User: What is the target, and where does the binder sit?

Expert: It is a pyridoxamine 5'-phosphate oxidase N-terminal domain-containing protein from Actinomycetes, possibly a single domain of it. An 81-residue minibinder lays two helices across a site made of helices, strands and loops. All structures and binding outcomes here are computed, not measured in an assay.

User: The target sequence is: MTWSEIGAGKYAMLTTYKKDGSPIGSPVWLAPQDGRIVVAANGDSWKIKRIRRNPNVTLQLCNARGTTTRGDVVDGHAEIIDTAETRQVRALIRQKYGIVGALVAWAGKLRGPDNTVGISITPAAPRA

The starting binder is: GPSPKELAVIYFYKGIEHIIAAIEIYNDYKAYKKEKEGELEDEEIKQDMKEYDNFVAPQLIAEFILIPLYFYLHYLALLNQ

The predicted pose of the binder on its target:
Amino acid sequence: MTWSEIGAGKYAMLTTYKKDGSPIGSPVWLAPQDGRIVVAANGDSWKIKRIRRNPNVTLQLCNARGTTTRGDVVDGHAEIIDTAETRQVRALIRQKYGIVGALVAWAGKLRGPDNTVGISITPAAPRA
Amino acid sequence: GPSPKELAVIYFYKGIEHIIAAIEIYNDYKAYKKEKEGELEDEEIKQDMKEYDNFVAPQLIAEFILIPLYFYLHYLALLNQ
Repeated sequence: MTWSEIGAGKYAMLTTYKKDGSPIGSPVWLAPQDGRIVVAANGDSWKIKRIRRNPNVTLQLCNARGTTTRGDVVDGHAEIIDTAETRQVRALIRQKYGIVGALVAWAGKLRGPDNTVGISITPAAPRA
Repeated sequence: GPSPKELAVIYFYKGIEHIIAAIEIYNDYKAYKKEKEGELEDEEIKQDMKEYDNFVAPQLIAEFILIPLYFYLHYLALLNQ
């Protein structure tokens, strides 16, 4: 229920953790897919490095820029997905965000080589 | 499908919605940058803020394209009445 509300939302705060355990939140575009939530990010970003070290993450609905949050924080388990699956994720996200998504995808190609990596997030076991 | 009158109303509302979206994007961007201003010595925060700029800028650009597009479509729908 709460997981499906996150996946149906327009934007979410993705929280990943530094080596010392402190949290860093980033607003992301997301899409639901087969019981998981998928996100696209720059493959060289610290959030990818943080996920590789600690795949435990949280999601919470937010506005487009991450300045306000709403609803429950839900726990997830993140995995970095391969290139072929990443292409599918990018297509899903572009489809969800319509003409704005298409313009953002086009602008991304102008910034040079595509280093986008998909993130697959599945629900974590509930806490007590 | 929708009548020319219905399309004119739809396109006008779409134009207004995107004006509101552009204002929200700009205000949120300023607020987020200000909130993180004191943490920019952290290399992980610094990199995340650079990615945030790349996340927001295309959204605002898209709104500046969509706003005149929808008001032009509104005008065309009015001409087709």

Each step makes replacements in the best binder so far, the reference. What does E24->Q/E41->K do?

Expert: Predicted stability is essentially unchanged, so the starting design remains the reference. Binder position 24 only grazes target R65 as either glutamate or glutamine, and loop position 41 has no lasting target contact with either charge.

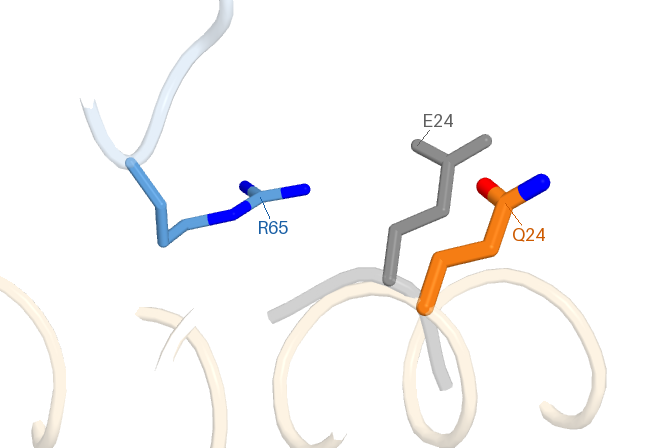
E24->Q is shown near target R65, with the old side chain gray, the new one orange and target residues blue. Throughout, dashed lines are the polar contacts of just the one model drawn; the text goes by what most predictions agree on, which may be fewer bonds.

User: What about E44->K/D48->N?

Expert: This pair is predicted to destabilize the complex and is dropped. In the reference, both acids form salt bridges with target R50, and E44 also rests against target K18 and W46. The variant cannot be placed reliably, but a lysine at 44 plausibly repels those positive neighbours.

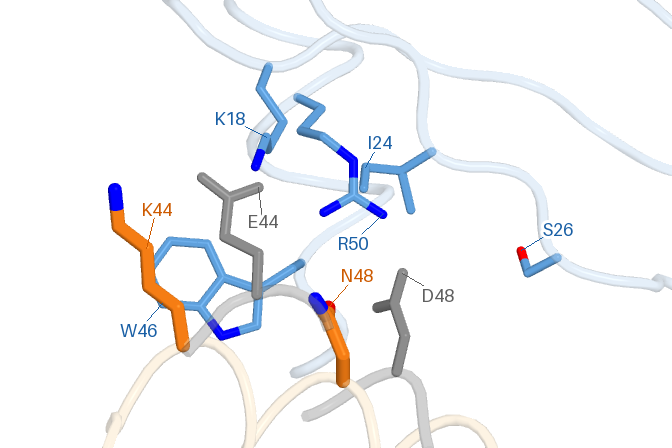
E44->K/D48->N is shown with target K18, W46 and R50.

User: And P58->D?

Expert: It is predicted to stabilize the complex greatly, and becomes the reference. The proline lies against target V104. Aspartate keeps that contact, reaches target A107 and forms a salt bridge with target R111, which also gains a hydrogen bond to the binder backbone at N54. The charge pairing, perhaps helped by removing a proline from a helix, seems to outweigh losses such as binder D28's bridge to target R65.

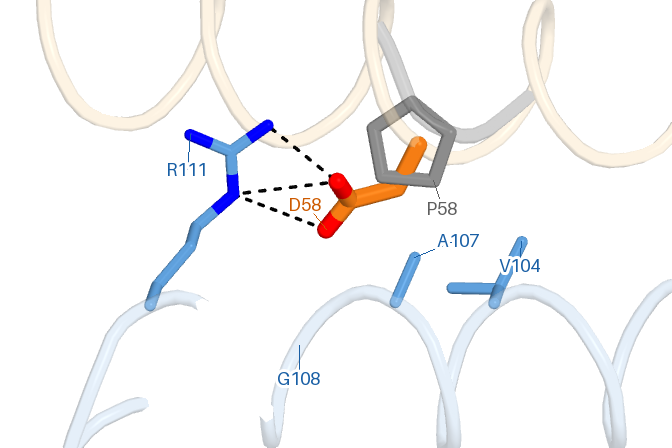
P58->D is shown with target V104, A107 and R111.

User: How does E24->D/Y29->E/A62->M/I65->T fare?

Expert: Strong destabilization is predicted, so the reference stays. Binder A62 and I65 normally meet target L103, with A62 also against V100, while positions 24 and 29 make little or no contact. No dependable pose emerges. Methionine may crowd this nonpolar patch and threonine may be too polar, but their effects cannot be separated.

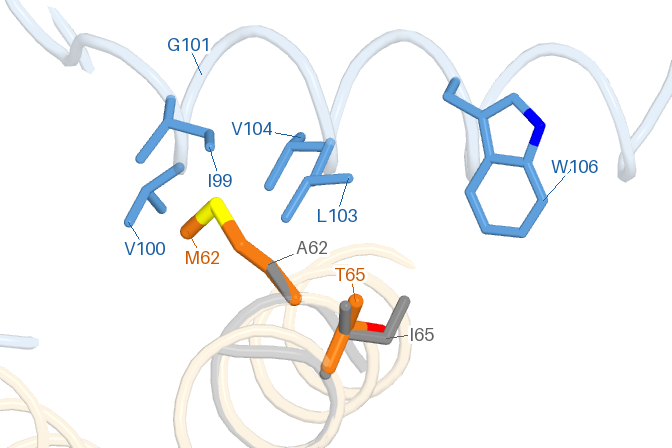
A62->M/I65->T is overlaid on the earlier design's pose, near target V100, L103 and W106.

User: What happens with Y52->E/D58->I/I61->M/A62->L?

Expert: The set is predicted to destabilize the complex severely and is discarded. It removes the tyrosine that touches target P27 and hydrogen-bonds to the R65 backbone, along with the acid paired with target R111. Binder positions 61 and 62 also change beside target W106 and L103. With the new arrangement uncertain, the missing tyrosine and acid are only likely causes.

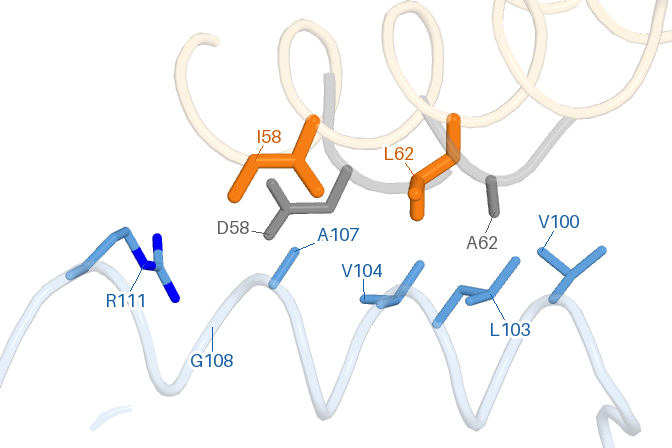
D58->I/A62->L is shown with target V100, L103, V104 and R111.

User: And E44->D/V56->L/D58->N/I61->T?

Expert: The modelled complex is much less stable, so none is kept. Binder D44 still bridges to target R50, L56 stays off the target, and T61 meets target A107. N58 offers target R111 a hydrogen bond instead of a salt bridge, and binder Y32 loses target G25 and P27. Losing the charge at 58 may contribute.

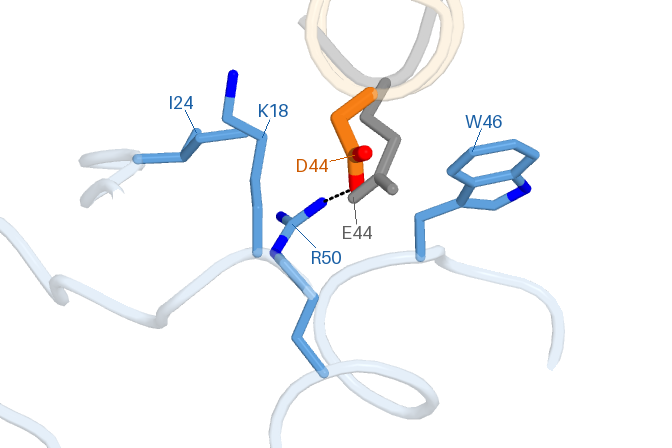
E44->D is shown with target K18, I24, W46 and R50.

User: What does I45->D/N54->D do?

Expert: Together they are predicted to stabilize the complex, giving a new reference. Binder position 45 trades nonpolar contact with target I24 for a salt bridge to K18, and position 54 turns a hydrogen bond with target R111 into a salt bridge. Binder E24 and D28 also gain bridges to target R65. Both new acids appear to suit their basic neighbours, though neither can be credited alone.

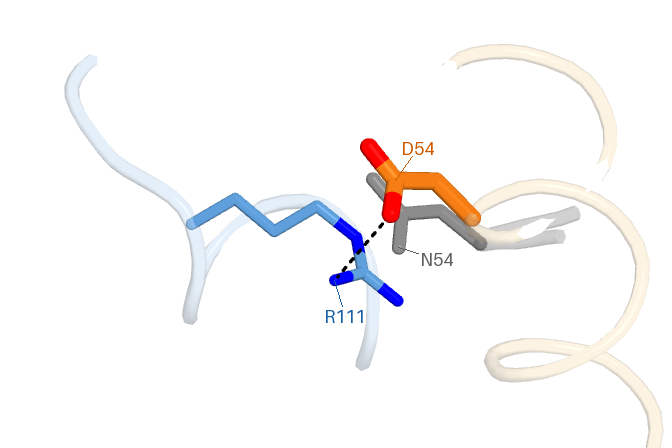
N54->D is shown with target R111.

User: What about A31->E?

Expert: The prediction hardly moves, and alanine stays. The longer glutamate rests against target T67, which alanine only brushes, but that contact brings no evident benefit.

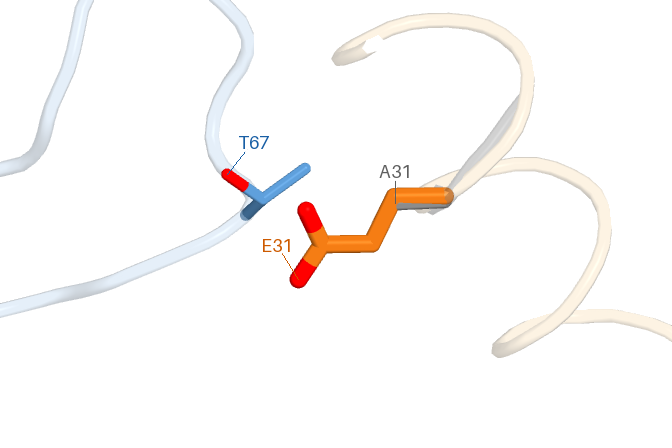
A31->E is shown with target T67.

User: How does Q47->E/E51->W/D54->N/I61->L fare?

Expert: It is predicted to destabilize the complex sharply and is set aside. In the reference, binder E51 touches target S45, hydrogen-bonds to the W46 backbone and pairs with K47, while binder Q47 and I61 meet target W46 and A107. The variant has no trustworthy placement. A bulky ring at 51 and loss of the charge facing target R111 at 54 are both plausible costs.

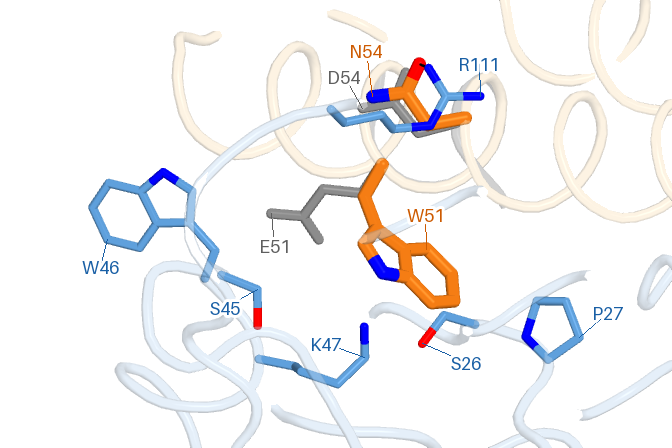
E51->W/D54->N is shown with target S45, W46, K47 and R111.

User: And V9->A/F12->L/D54->N/Q59->M?

Expert: Predicted stability falls, so the reference holds. Binder positions 9 and 12 make no persistent target contact. N54 hydrogen-bonds to target R111 without the salt bridge, and M59 gives up a hydrogen bond with target R65 to lie against W29. Weaker polar pairing with these arginines could explain the decline.

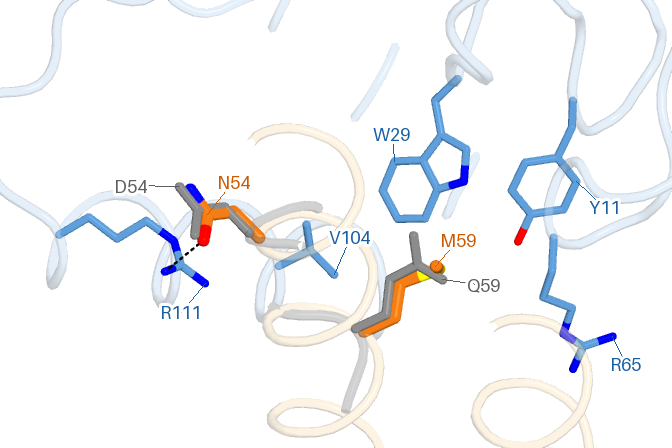
Q59->M/D54->N is shown with target W29, R65 and R111.

User: What happens with D48->A/A57->F/I65->V/Q81->N?

Expert: This combination is predicted to stabilize the complex, and all of it enters the reference. The contacts do not readily explain why. Binder A48 loses the bridge to target R50, V65 keeps target L103 but loses W106, and F57 and N81 have no steady partner. Binder E44 does gain packing against target I24 and R50, which may compensate.

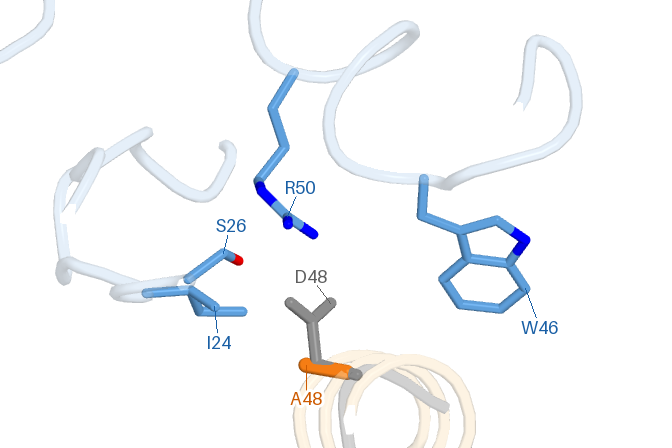
D48->A is shown with target I24, W46 and R50.

User: What about I25->R?

Expert: A large destabilization is predicted, so isoleucine stays. Either side chain lies against target R65, but arginine puts positive charge beside positive charge, probably causing repulsion. Binder Q59 also loses its hydrogen bond to R65, and binder Y32 its contact with target G66.

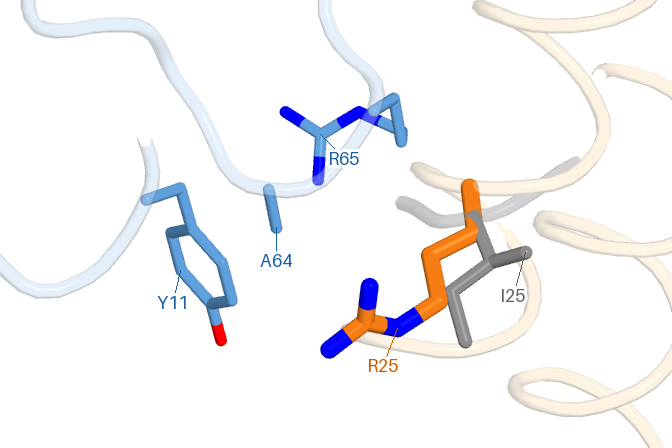
I25->R is shown with target Y11, A64 and R65.

User: And E43->L/F55->M/E63->V/L66->W?

Expert: These are predicted to destabilize the complex and are not retained. Binder F55 spans target P27 and W29, whereas methionine reaches only P27. Binder L43 gains contact with target W46, V63 makes none, and W66 keeps target I99 and L103. Lost aromatic packing may matter, as may the loss of binder E24's bridge to target R65.

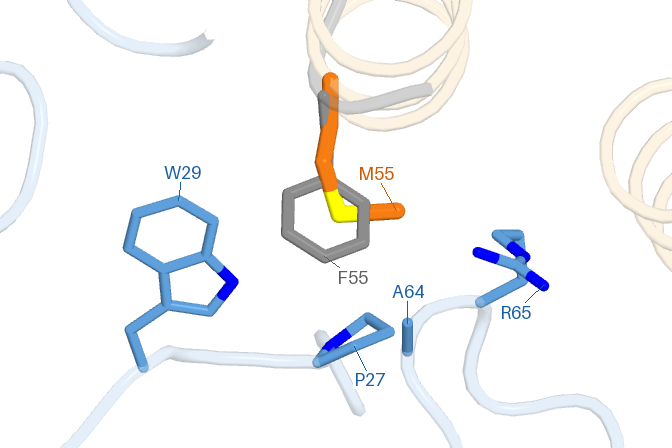
F55->M is shown with target P27 and W29.

User: What does D28->Q/E44->W do?

Expert: The computed complex becomes far less stable, leaving the reference in place. Binder Q28 hydrogen-bonds to target R65 instead of forming a salt bridge. W44 still touches target K18, W46 and R50, but cannot pair with R50's charge, and the binder shifts position. This suggests that contact alone does not replace the charge pairing of these acids.

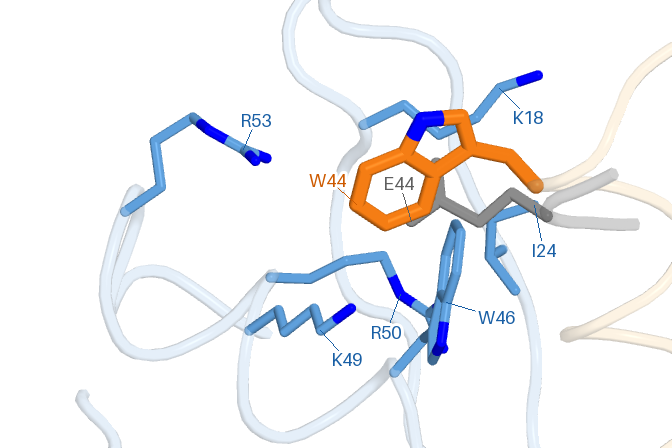
E44->W is shown with target K18, W46 and R50.

User: How does Q47->L fare?

Expert: It is predicted to be roughly neutral and is not adopted. Glutamine and leucine both rest on target W46, so this contact seems to tolerate either polarity.

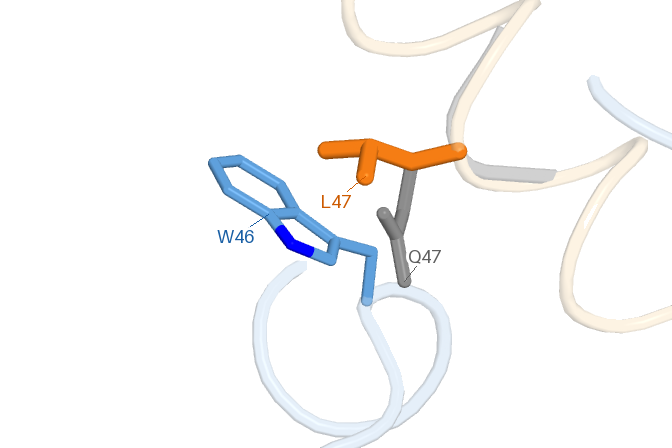
Q47->L is shown with target W46.

User: And Y52->F/D54->N/V65->I/N80->L?

Expert: The prediction is a destabilized complex, so the reference stands. Binder F52 retains packing against target P27 and R65 but lacks the hydroxyl for the hydrogen bond to R65's backbone. N54 forfeits the salt bridge to target R111. These losses seem to outweigh I65 regaining target W106, while position 80 stays out of contact.

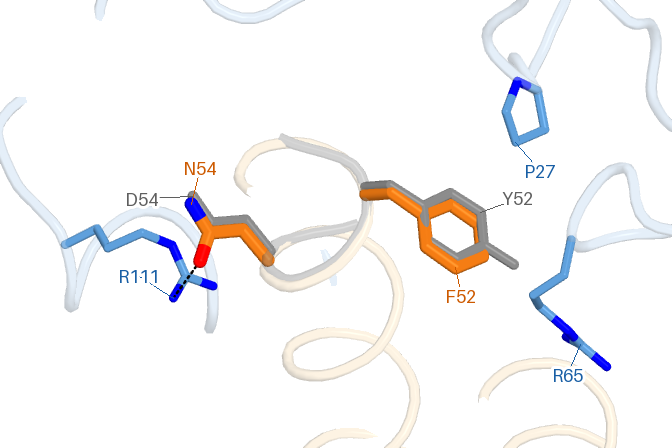
Y52->F/D54->N is shown with target P27, R65 and R111.

User: What happens with I25->D/Y52->W/D54->A/D58->W?

Expert: They are predicted to destabilize the complex heavily and are dropped. Binder D25 gains a salt bridge to target R65, and W52 keeps the hydrogen bond to its backbone. However, A54 and W58 give up the bridges to target R111, and binder E24 loses its bridge to R65. Leaving R111 unpaired is a likely cost, though it is not isolated here.

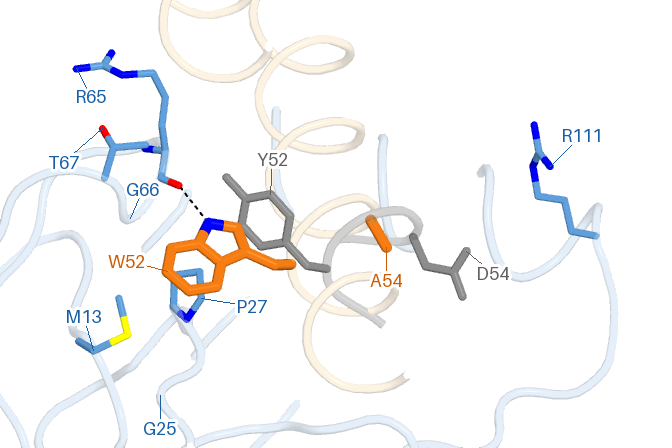
Y52->W/D54->A is shown with target M13, P27, R65 and R111.

User: Which design is best overall?

Expert: The one carrying I45->D/D48->A/N54->D/A57->F/P58->D/I65->V/Q81->N. It is predicted to form a far more stable complex than the starting binder, with a confidently modelled interface.

Its sequence is: GPSPKELAVIYFYKGIEHIIAAIEIYNDYKAYKKEKEGELEDEEDKQAMKEYDDFVFDQLIAEFVLIPLYFYLHYLALLNN

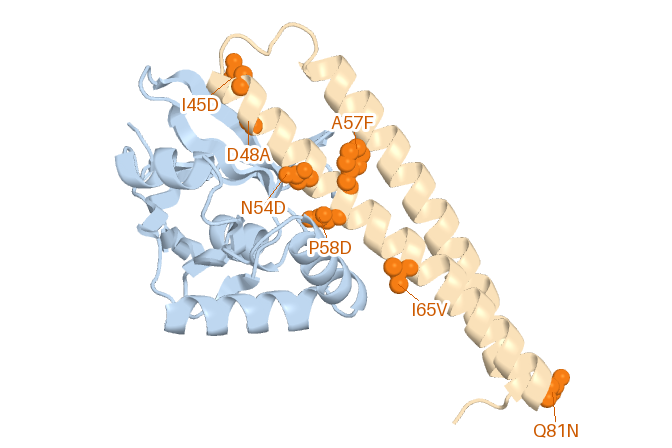
The whole final complex is shown with the target pale blue, the binder pale orange and side chains that differ from the start as orange spheres.

User: What does this target want from a binder?

Expert: The predictions favor acids facing its basic residues: binder D54 and D58 at target R111, E44 at R50, D42 and D45 at K18, and E24 and D28 at R65. Aspartate at 58 has the clearest support, coming from a lone replacement. Not every acid is needed, since the best design has alanine at 48.

They also favor keeping the packing around those charges: binder I25 against target R65, tyrosine at 52 for both its ring and its hydrogen bond, aromatic F55 across target P27 and W29, and nonpolar A62, V65 and L66 along target I99 and L103. Binder positions 31, 41 and 47 tolerate the alternatives in the neutral steps.

The clearest thing to avoid is positive charge at binder position 25. Removing the acids at 44, 54 or 58, or adding bulk at 51 or 62, also accompanies lower predicted stability, though that evidence comes from combined replacements.